The target is a DUF2949 domain-containing protein from Cyanophyceae.

Target sequence: MPSQRQKQLIEFLQTELAVSSEAIAMGLRKAGQTTNLLPMALWQYGLVSTEQLSQIFDWLEEFGPAAP

Starting nanobody, numbered sequentially along the chain: QVQLQESGGGLVQAGGSLRLSCAASGNISNILRMGWYRQAPGKERELVASIMLGGYTKYADSVKGRFTISRDNAKNTVYLQMNSLKPEDTAVYYCAAIDAEGFVNWFLDGELYRYWGQGTQVTVSS

Modelled complex:
């Protein structure tokens, strides 16, 4: 489900990358409240570094397609 | 719209080396990440290596220390240097890319990489 994948991404950001709840909230606002644009919005607005964006993509590659 | 063209595949004896190239063309200004996947007959496609804008790389455990991914930004080309090749490396190798525009989103269709090449065969004989 999309909400489950969104929750998993947000948990990764908070726990592994130490991205604050405030930064995530701002990223979601800039992404039009869609989590599918969140990594790009965070990076685009300087809320995560290029290295952190690479770590997000590394995680997405390991996670793979959505688990039902 | 991005087109990816692989080259450099072929037949090589175990212990040998090959260098794969992937040239990107089209609307390439926003390519953030490129990677190599491979698929052997009867097996699922698997990530081999990827490279991010800024030079950050990732490798599958099975190729770590033997393969090196690199990028020439001026030529919009990604390379995979494959050393110490083994018969189990035999597969079709595919280049893939993620861009920021018109992108495939992991949440929408489960595919992180939207653009794919046609593949190049690598065969490692014992």
């Amino acid at each position: 489900m999309p909400s489950q994948r969104q929750k998993q991404l947000i948990e990764f950001l908070q726990t592994e990358l130490a991205v604050s709840s405030e930064a995530i909230a701002m990223g979601l606002r800039k992404a039009g409240q869609t989590t599918n644009l969140l990594p790009m919005a965070l990076w685009q607005y300087g809320l995560v570094s290029t290295e952190q964006l690479s770590q997000i993509f590394d995680w997405l590659e390991e996670f793979g397609p959505a688990a039902p | 719209q991005v087109q990816l063209q692989e080259s450099g595949g072929g037949l090589v004896q175990a212990g040998g080396s090959l260098r794969l190239s992937c040239a990107a063309s089209g609307n390439i200004s926003n390519i953030l990440r490129m990677g190599w996947y491979r698929q052997a007959p009867g097996k699922e496609r698997e990530l081999v290596a990827s490279i991010m804008l800024g030079g950050y790389t990732k490798y599958a455990d099975s190729v770590k220390g033997r393969f090196t991914i690199s990028r020439d930004n001026a030529k919009n080309t990604v390379y995979l240097q494959m050393n110490s090749l083994k018969p189990e490396d035999t597969a079709v190798y595919y280049c893939a890319a993620i861009d920021a525009e018109g992108f495939v989103n992991w949440f929408l269709d489960g595919e992180l990489y939207r653009y794919w090449g046609q593949g190049t065969q690598v065969t490692v004989s014992s």

All structures here are computed, so read every effect on binding as a prediction and not a measurement.

The first candidate combines R33->L in the binder's CDR1 with F107->N in CDR3. R33 forms salt bridges with target D58 and E61, hydrogen-bonds to S54 and rests on F57, while F107 lies against target R5, Q6, L9, T35 and N36. Scored against the target, the variant shows a large loss in predicted affinity. It has no reliable modelled pose, so new contacts can't be read. Losing the charge pairing, the aromatic packing or both could be responsible, and the starting design remains the incumbent.

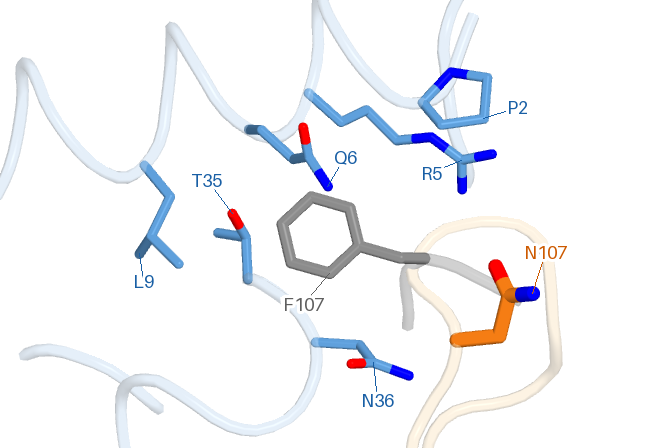
F107->N, laid onto the earlier design's pose near target R5, Q6, L9 and N36, with the old side chain gray, the new one orange and target residues blue. The close-ups each come from a single predicted structure, whose polar contacts are dashed; only those that persist from model to model count as bonds in the text.

Next come L53->I in CDR2 and E111->W in CDR3. Binder L53 touches target W43, and E111 has no steady partner. This variant is predicted to bind more strongly. I53 keeps W43 and adds target T50, while W111 reaches A66 and A67 in the target's C-terminal tail. Added nonpolar contact is a plausible reason, though this comparison can't divide the credit. Both substitutions carry forward.

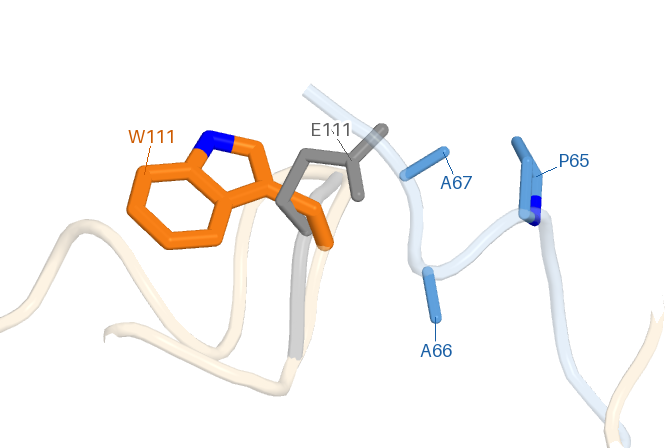
E111->W beside target P65, A66 and A67.

R33->H alone changes the arginine that pairs with target D58 and E61 and also contacts S54 and F57. For this variant, predicted binding deteriorates sharply, and no dependable pose emerges. Histidine is shorter and mostly neutral, so it likely can't bridge the two acids, a limitation leucine would share. R33 stays.

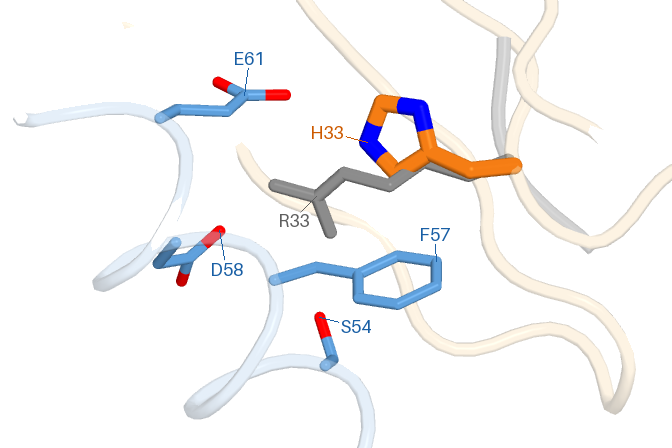
R33->H with target S54, F57, D58 and E61.

Another candidate pairs K58->R in CDR2 with I98->V in CDR3. K58 forms salt bridges with target E61 and E62 and hydrogen-bonds to the D58 backbone, and I98 sits on target F57. The variant's predicted binding outperforms the incumbent's. R58 retains packing on D58 and the E61 bridge, though not the hydrogen bond or E62 in this model, and V98 still meets F57. Elsewhere, binder W106 gains a hydrogen bond to the backbone of target L60, and binder A100 and F107 pick up target M40 and T35, respectively. The benefit may come from CDR3 settling differently. Both substitutions are kept.

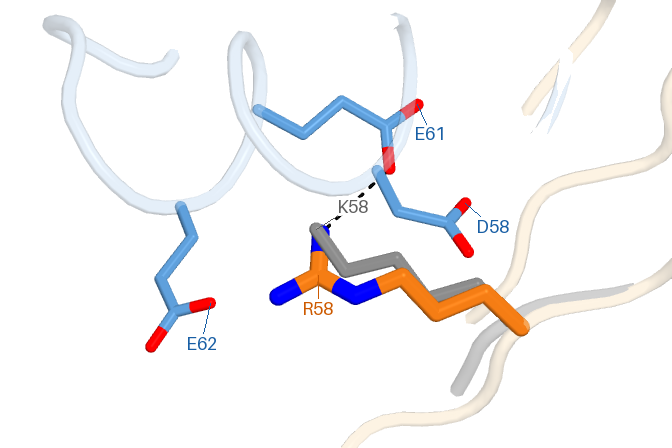
K58->R next to target D58, E61 and E62.

V104->L enlarges a CDR3 residue that only grazes target N36 and L37. The computed result is essentially no change in affinity. L104 packs against N36 and makes a main-chain hydrogen bond with it, but binder W106 loses its backbone hydrogen bond to target R5, among other shifts. Gains and losses may cancel, so the incumbent stands.

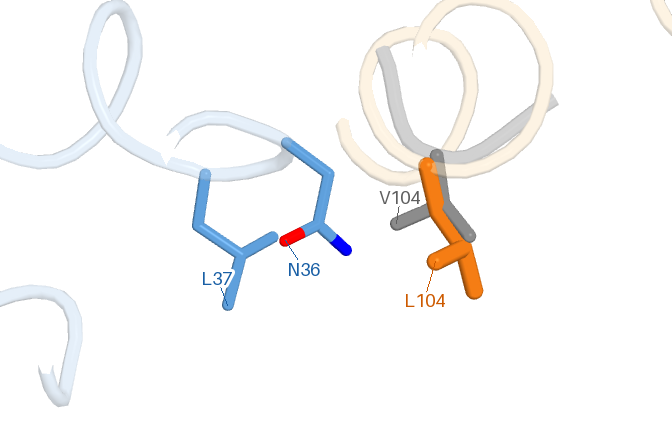
V104->L alongside target N36 and L37.

F103->V shrinks a CDR3 side chain that, in the incumbent, contacts target P39, M40, F57 and L60. The variant is expected to bind much more strongly. V103 keeps all of those except M40, binder D109 gains a salt bridge to target R5, and W106 reaches target P65. Binder R33 meanwhile trades its hydrogen bonds to target S54 for packing on D58. A compact side chain may fit this hydrophobic patch more comfortably and let the rest of the loop sit closer. This becomes the incumbent.

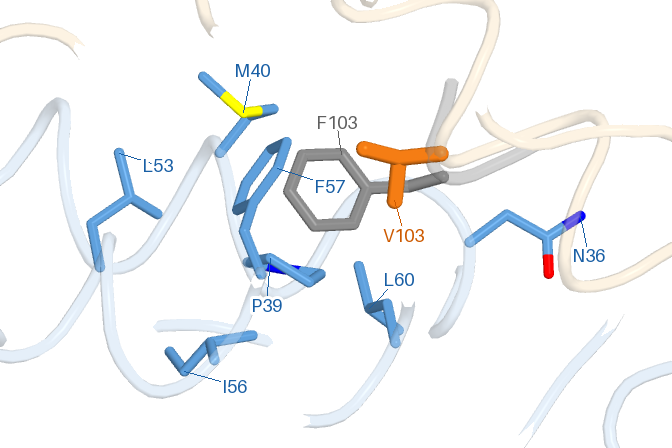
F103->V among target P39, M40, F57 and L60.

L112->F and Y113->Q alter adjacent CDR3 residues. L112 touches target L60, E61 and A66 and makes main-chain hydrogen bonds with P65 and A66. Y113 packs against and hydrogen-bonds to both E61 and A66, the latter backbone to backbone. For this pair, modelled binding deteriorates badly. F112 contacts target F57, L60 and E61 but leaves the tail, and Q113 has no stable contact. Losing the backbone pairing is a likely cause, and neither substitution is kept.

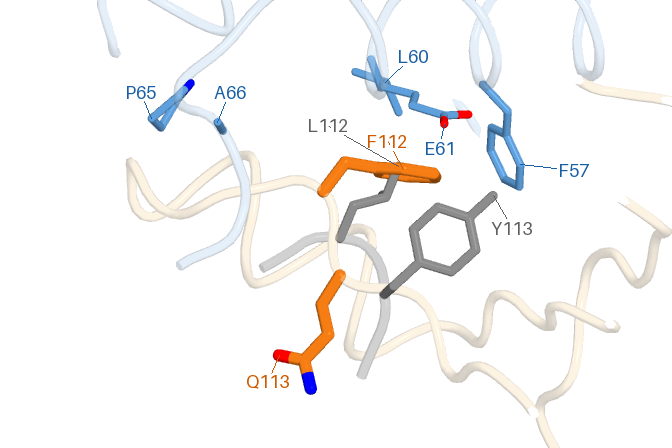
L112->F and Y113->Q with target F57, L60, E61, P65 and A66.

W111->E restores the starting residue where tryptophan now covers target P65, A66, A67 and P68. In the prediction, this variant underperforms the incumbent. E111 touches only P68, and binder L112 loses its backbone bond to P65. The reversion isolates a contribution from W111, presumably because a broad ring suits proline and alanine surfaces better than a carboxylate does.

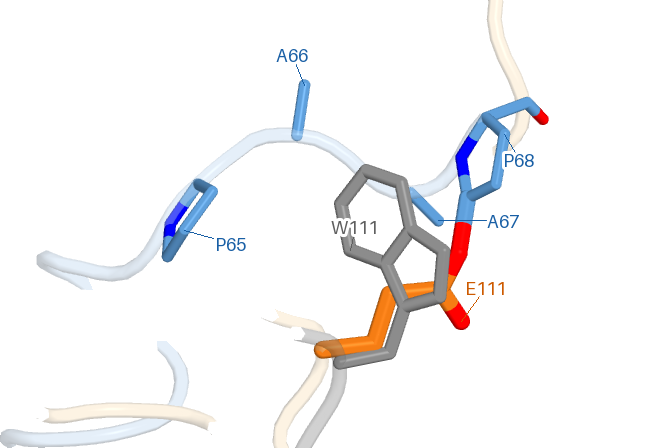
W111->E against target P65 through P68.

G110->D comes together with W111->Y. Binder G110 only brushes target P65, and W111 spans P65 through P68. Scoring against the target gives about the same predicted affinity. Y111 covers the same stretch, and D110 stays marginal. Another aromatic ring appears able to do the job here, at least in this pairing, but the incumbent is unchanged.

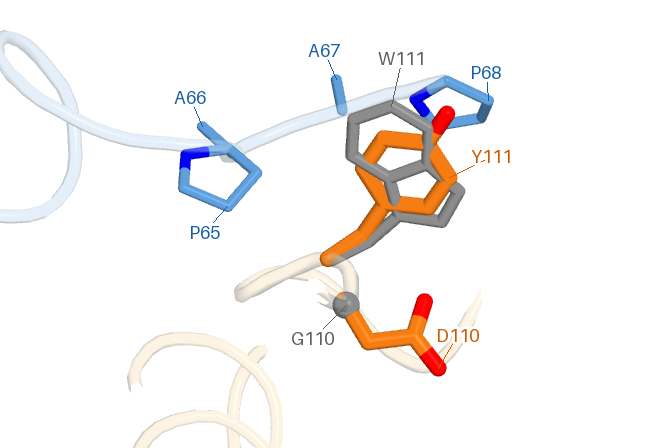
W111->Y and G110->D near target P65 through P68.

G110->A adds a methyl group at that same CDR3 position, on the edge of target P65. The variant is predicted to bind less strongly. A110 still hardly meets P65, while binder V103 loses target L60, W106 loses P65, and R33 shifts back toward target S54. The local contacts don't explain the result. Loop geometry may matter, but aspartate was tolerated alongside Y111, so glycine doesn't look strictly required. G110 is retained.

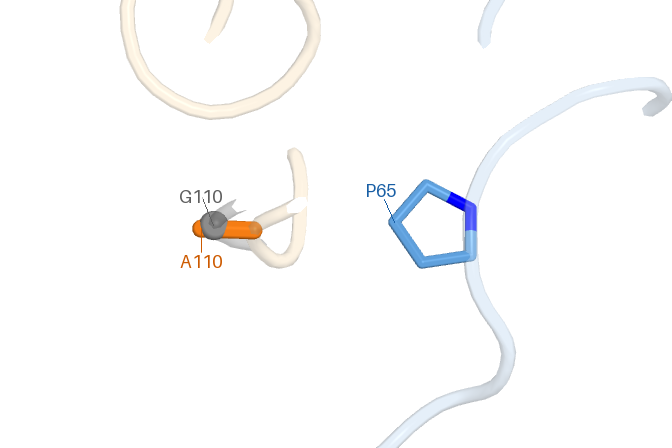
G110->A beside target P65.

W111->D puts a short acid in place of the ring lying along target P65 through P68. Computed binding deteriorates a great deal. D111 only skims P68, and binder framework residues Y37 and L47 lose target A67 and E61, respectively. Taken with the glutamate and tyrosine results, this suggests that the tail needs a broad surface to lie against, so W111 stays.

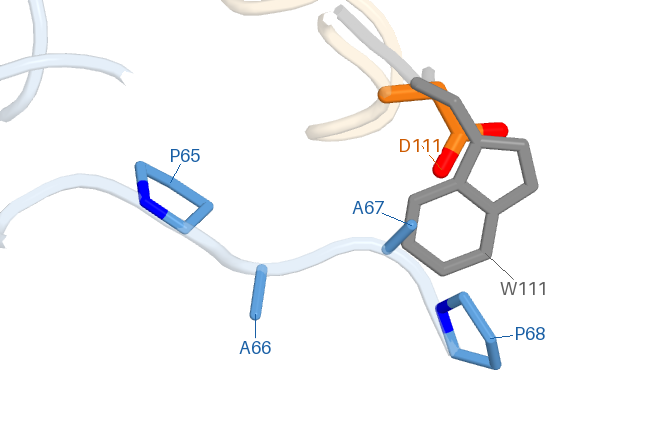
W111->D with target P65, A66, A67 and P68.

The next candidate makes L32->Y in CDR1 and D109->P in CDR3. L32 rests on target M40 and F57, and D109 pairs with target R5. Its modelled binding falls far short of the incumbent's. Y32 contacts M40 and W43 but leaves F57, and P109 touches target P65 with no salt bridge. Extra bulk, the missing charge or proline's backbone constraint could each contribute, and the pair is dropped.

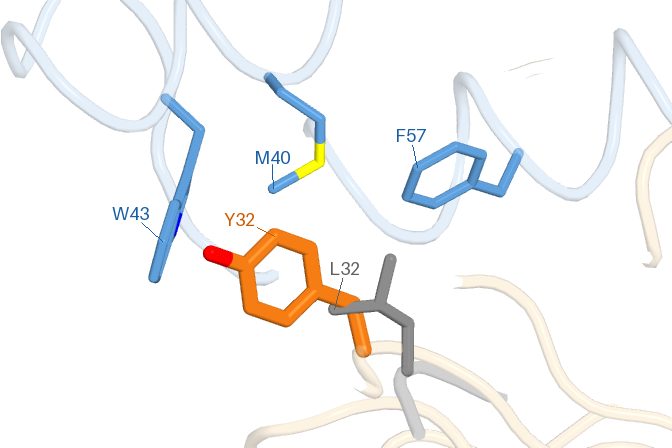
L32->Y among target M40, W43 and F57.

L112->I moves a branch point in the residue that packs against target L60, E61 and A66 and pairs with the backbone of P65 and A66. The score indicates a large loss in predicted affinity. I112 touches target F57, L60 and E61, but its tail contacts and backbone bonds are gone, as they were with F112. Leucine's particular shape probably lets it meet the helix while holding its main chain in register with the tail. Even a conservative swap seems to upset that, and L112 remains.

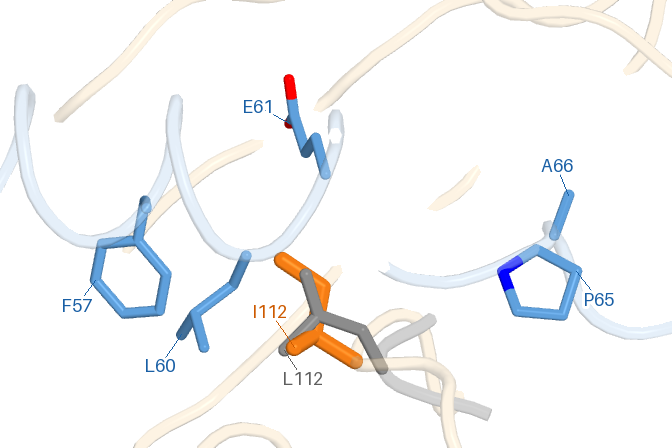
L112->I near target F57, L60, E61, P65 and A66.

G110->Q and L112->V change both the glycine that skirts target P65 and the leucine that links target L60 and E61 with the tail. This variant is predicted to bind much less strongly and is set aside. Q110 remains peripheral, and V112 contacts only target F57 and L60. The missing backbone bonds echo the isoleucine result, although Q110 may share the blame.

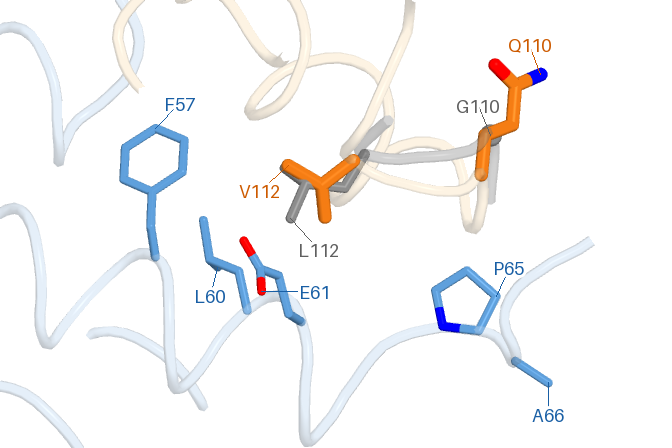
L112->V and G110->Q with target F57, L60, E61, P65 and A66.

I53->V is tried with Y113->F. Binder I53 contacts target W43 and T50, and Y113 hydrogen-bonds to target E61 and the A66 backbone. For this variant, binding is expected to deteriorate steeply. V53 keeps only W43, F113 has no persistent contact, and binder S50 loses its own hydrogen bond to E61. The tyrosine hydroxyl may help organize this polar cluster, but its effect can't be separated from the shorter side chain at 53. Neither substitution carries forward.

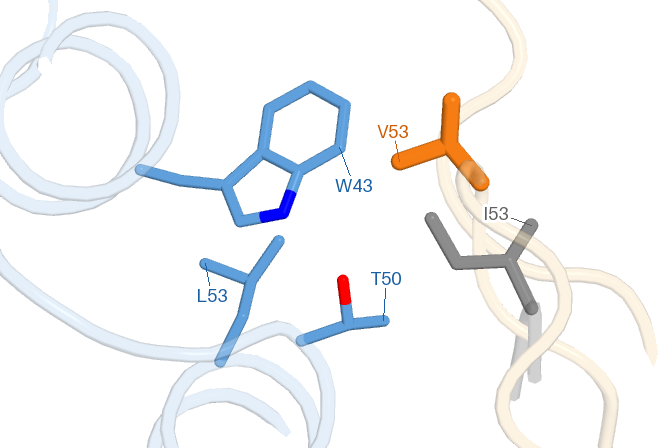
I53->V beside target W43, T50 and L53.

Y56->D in CDR2 and F107->L in CDR3 replace two aromatics. Y56 lies on target T50, E51 and S54, and F107 on target R5, Q6, L9, T35 and N36. The variant is predicted to underperform the incumbent. D56 holds only S54, and L107 only R5 and Q6. Both cover less surface, and D56 may also be repelled by target E51. The two rings stay.

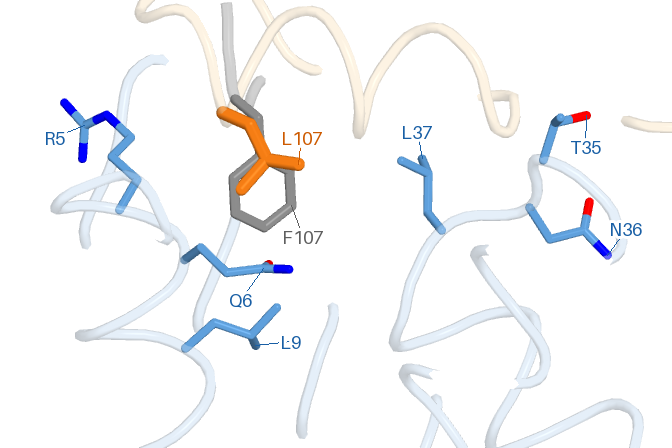
F107->L with target R5, Q6, L9, T35 and N36.

W106->F changes a CDR3 residue that contacts target R5, W59, L60, G64 and P65, with hydrogen bonds to R5 and the L60 backbone. The variant is expected to bind less strongly. F106 keeps the R5 bond and much of the packing, trading P65 for target F63, but the L60 bond disappears, as does binder L112's backbone pairing with the tail. Phenylalanine lacks the indole NH, which likely helps position this loop, and W106 is retained.

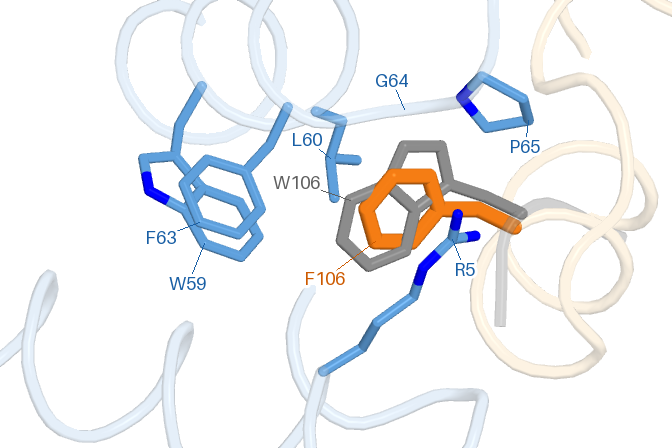
W106->F among target R5, W59, L60, F63, G64 and P65.

D109->E lengthens the binder acid that forms a salt bridge with target R5. Scored against the target, it gives a computed loss in affinity. E109 scarcely touches R5, and binder W106 loses target G64 and P65. Since the charge is unchanged, the extra methylene probably misplaces the carboxylate. D109 stays.

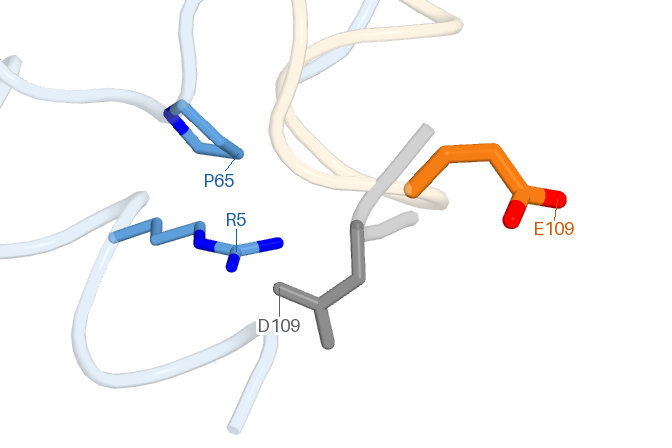
D109->E near target R5 and P65.

A100->R is combined with L112->I, both in CDR3. A100 makes only glancing contact with target M40, while L112 engages target L60, E61 and the tail backbone. Predicted binding deteriorates severely. R100 does pack against M40, but I112 again lacks the bonds to P65 and A66. L112->I alone already gives a large predicted loss, and the added arginine evidently doesn't rescue it.

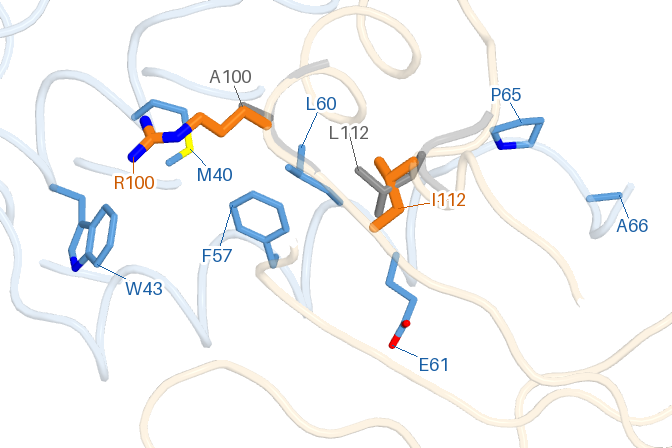
L112->I and A100->R with target M40, L60, E61, P65 and A66.

The best design overall carries L53->I, K58->R, I98->V, F103->V and E111->W. It is predicted to bind far better than the start, with a confidently modelled interface.

Final sequence: QVQLQESGGGLVQAGGSLRLSCAASGNISNILRMGWYRQAPGKERELVASIMIGGYTRYADSVKGRFTISRDNAKNTVYLQMNSLKPEDTAVYYCAAVDAEGVVNWFLDGWLYRYWGQGTQVTVSS

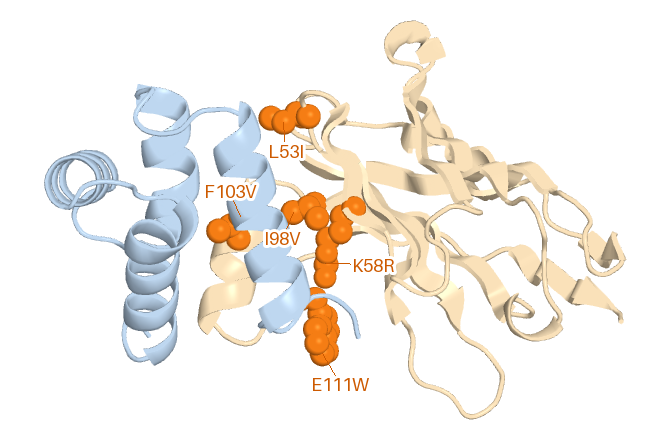
The whole final complex, with the target pale blue, the binder pale orange and side chains that differ from the start as orange spheres.

For this target, the predictions favor a binder that engages the acidic helix, the hydrophobic patch beside it and the C-terminal tail together. Binder R33 and R58 supply positive charge to the cluster of target D58, E61 and E62, with binder S50 and Y113 hydrogen-bonding to E61. Around target F57, the models favor aliphatic residues, most clearly a compact valine at binder 103, accompanied by L32, M52 and V98. Binder I53, Y56 and F107 cover the flanks, though they were only changed in pairs.

Along the tail, the predictions favor an aromatic at binder 111 and specifically leucine at 112, with the main chain of 112 and 113 paired to the target's. Nearby they prefer tryptophan at 106 for the target L60 backbone and aspartate at 109 for target R5. They argue against removing the charge at binder 33, placing an acid at 111 or using alanine at 110. They also caution against assuming that a similar residue will do at 106, 109 or 112, where close substitutes all weaken modelled binding.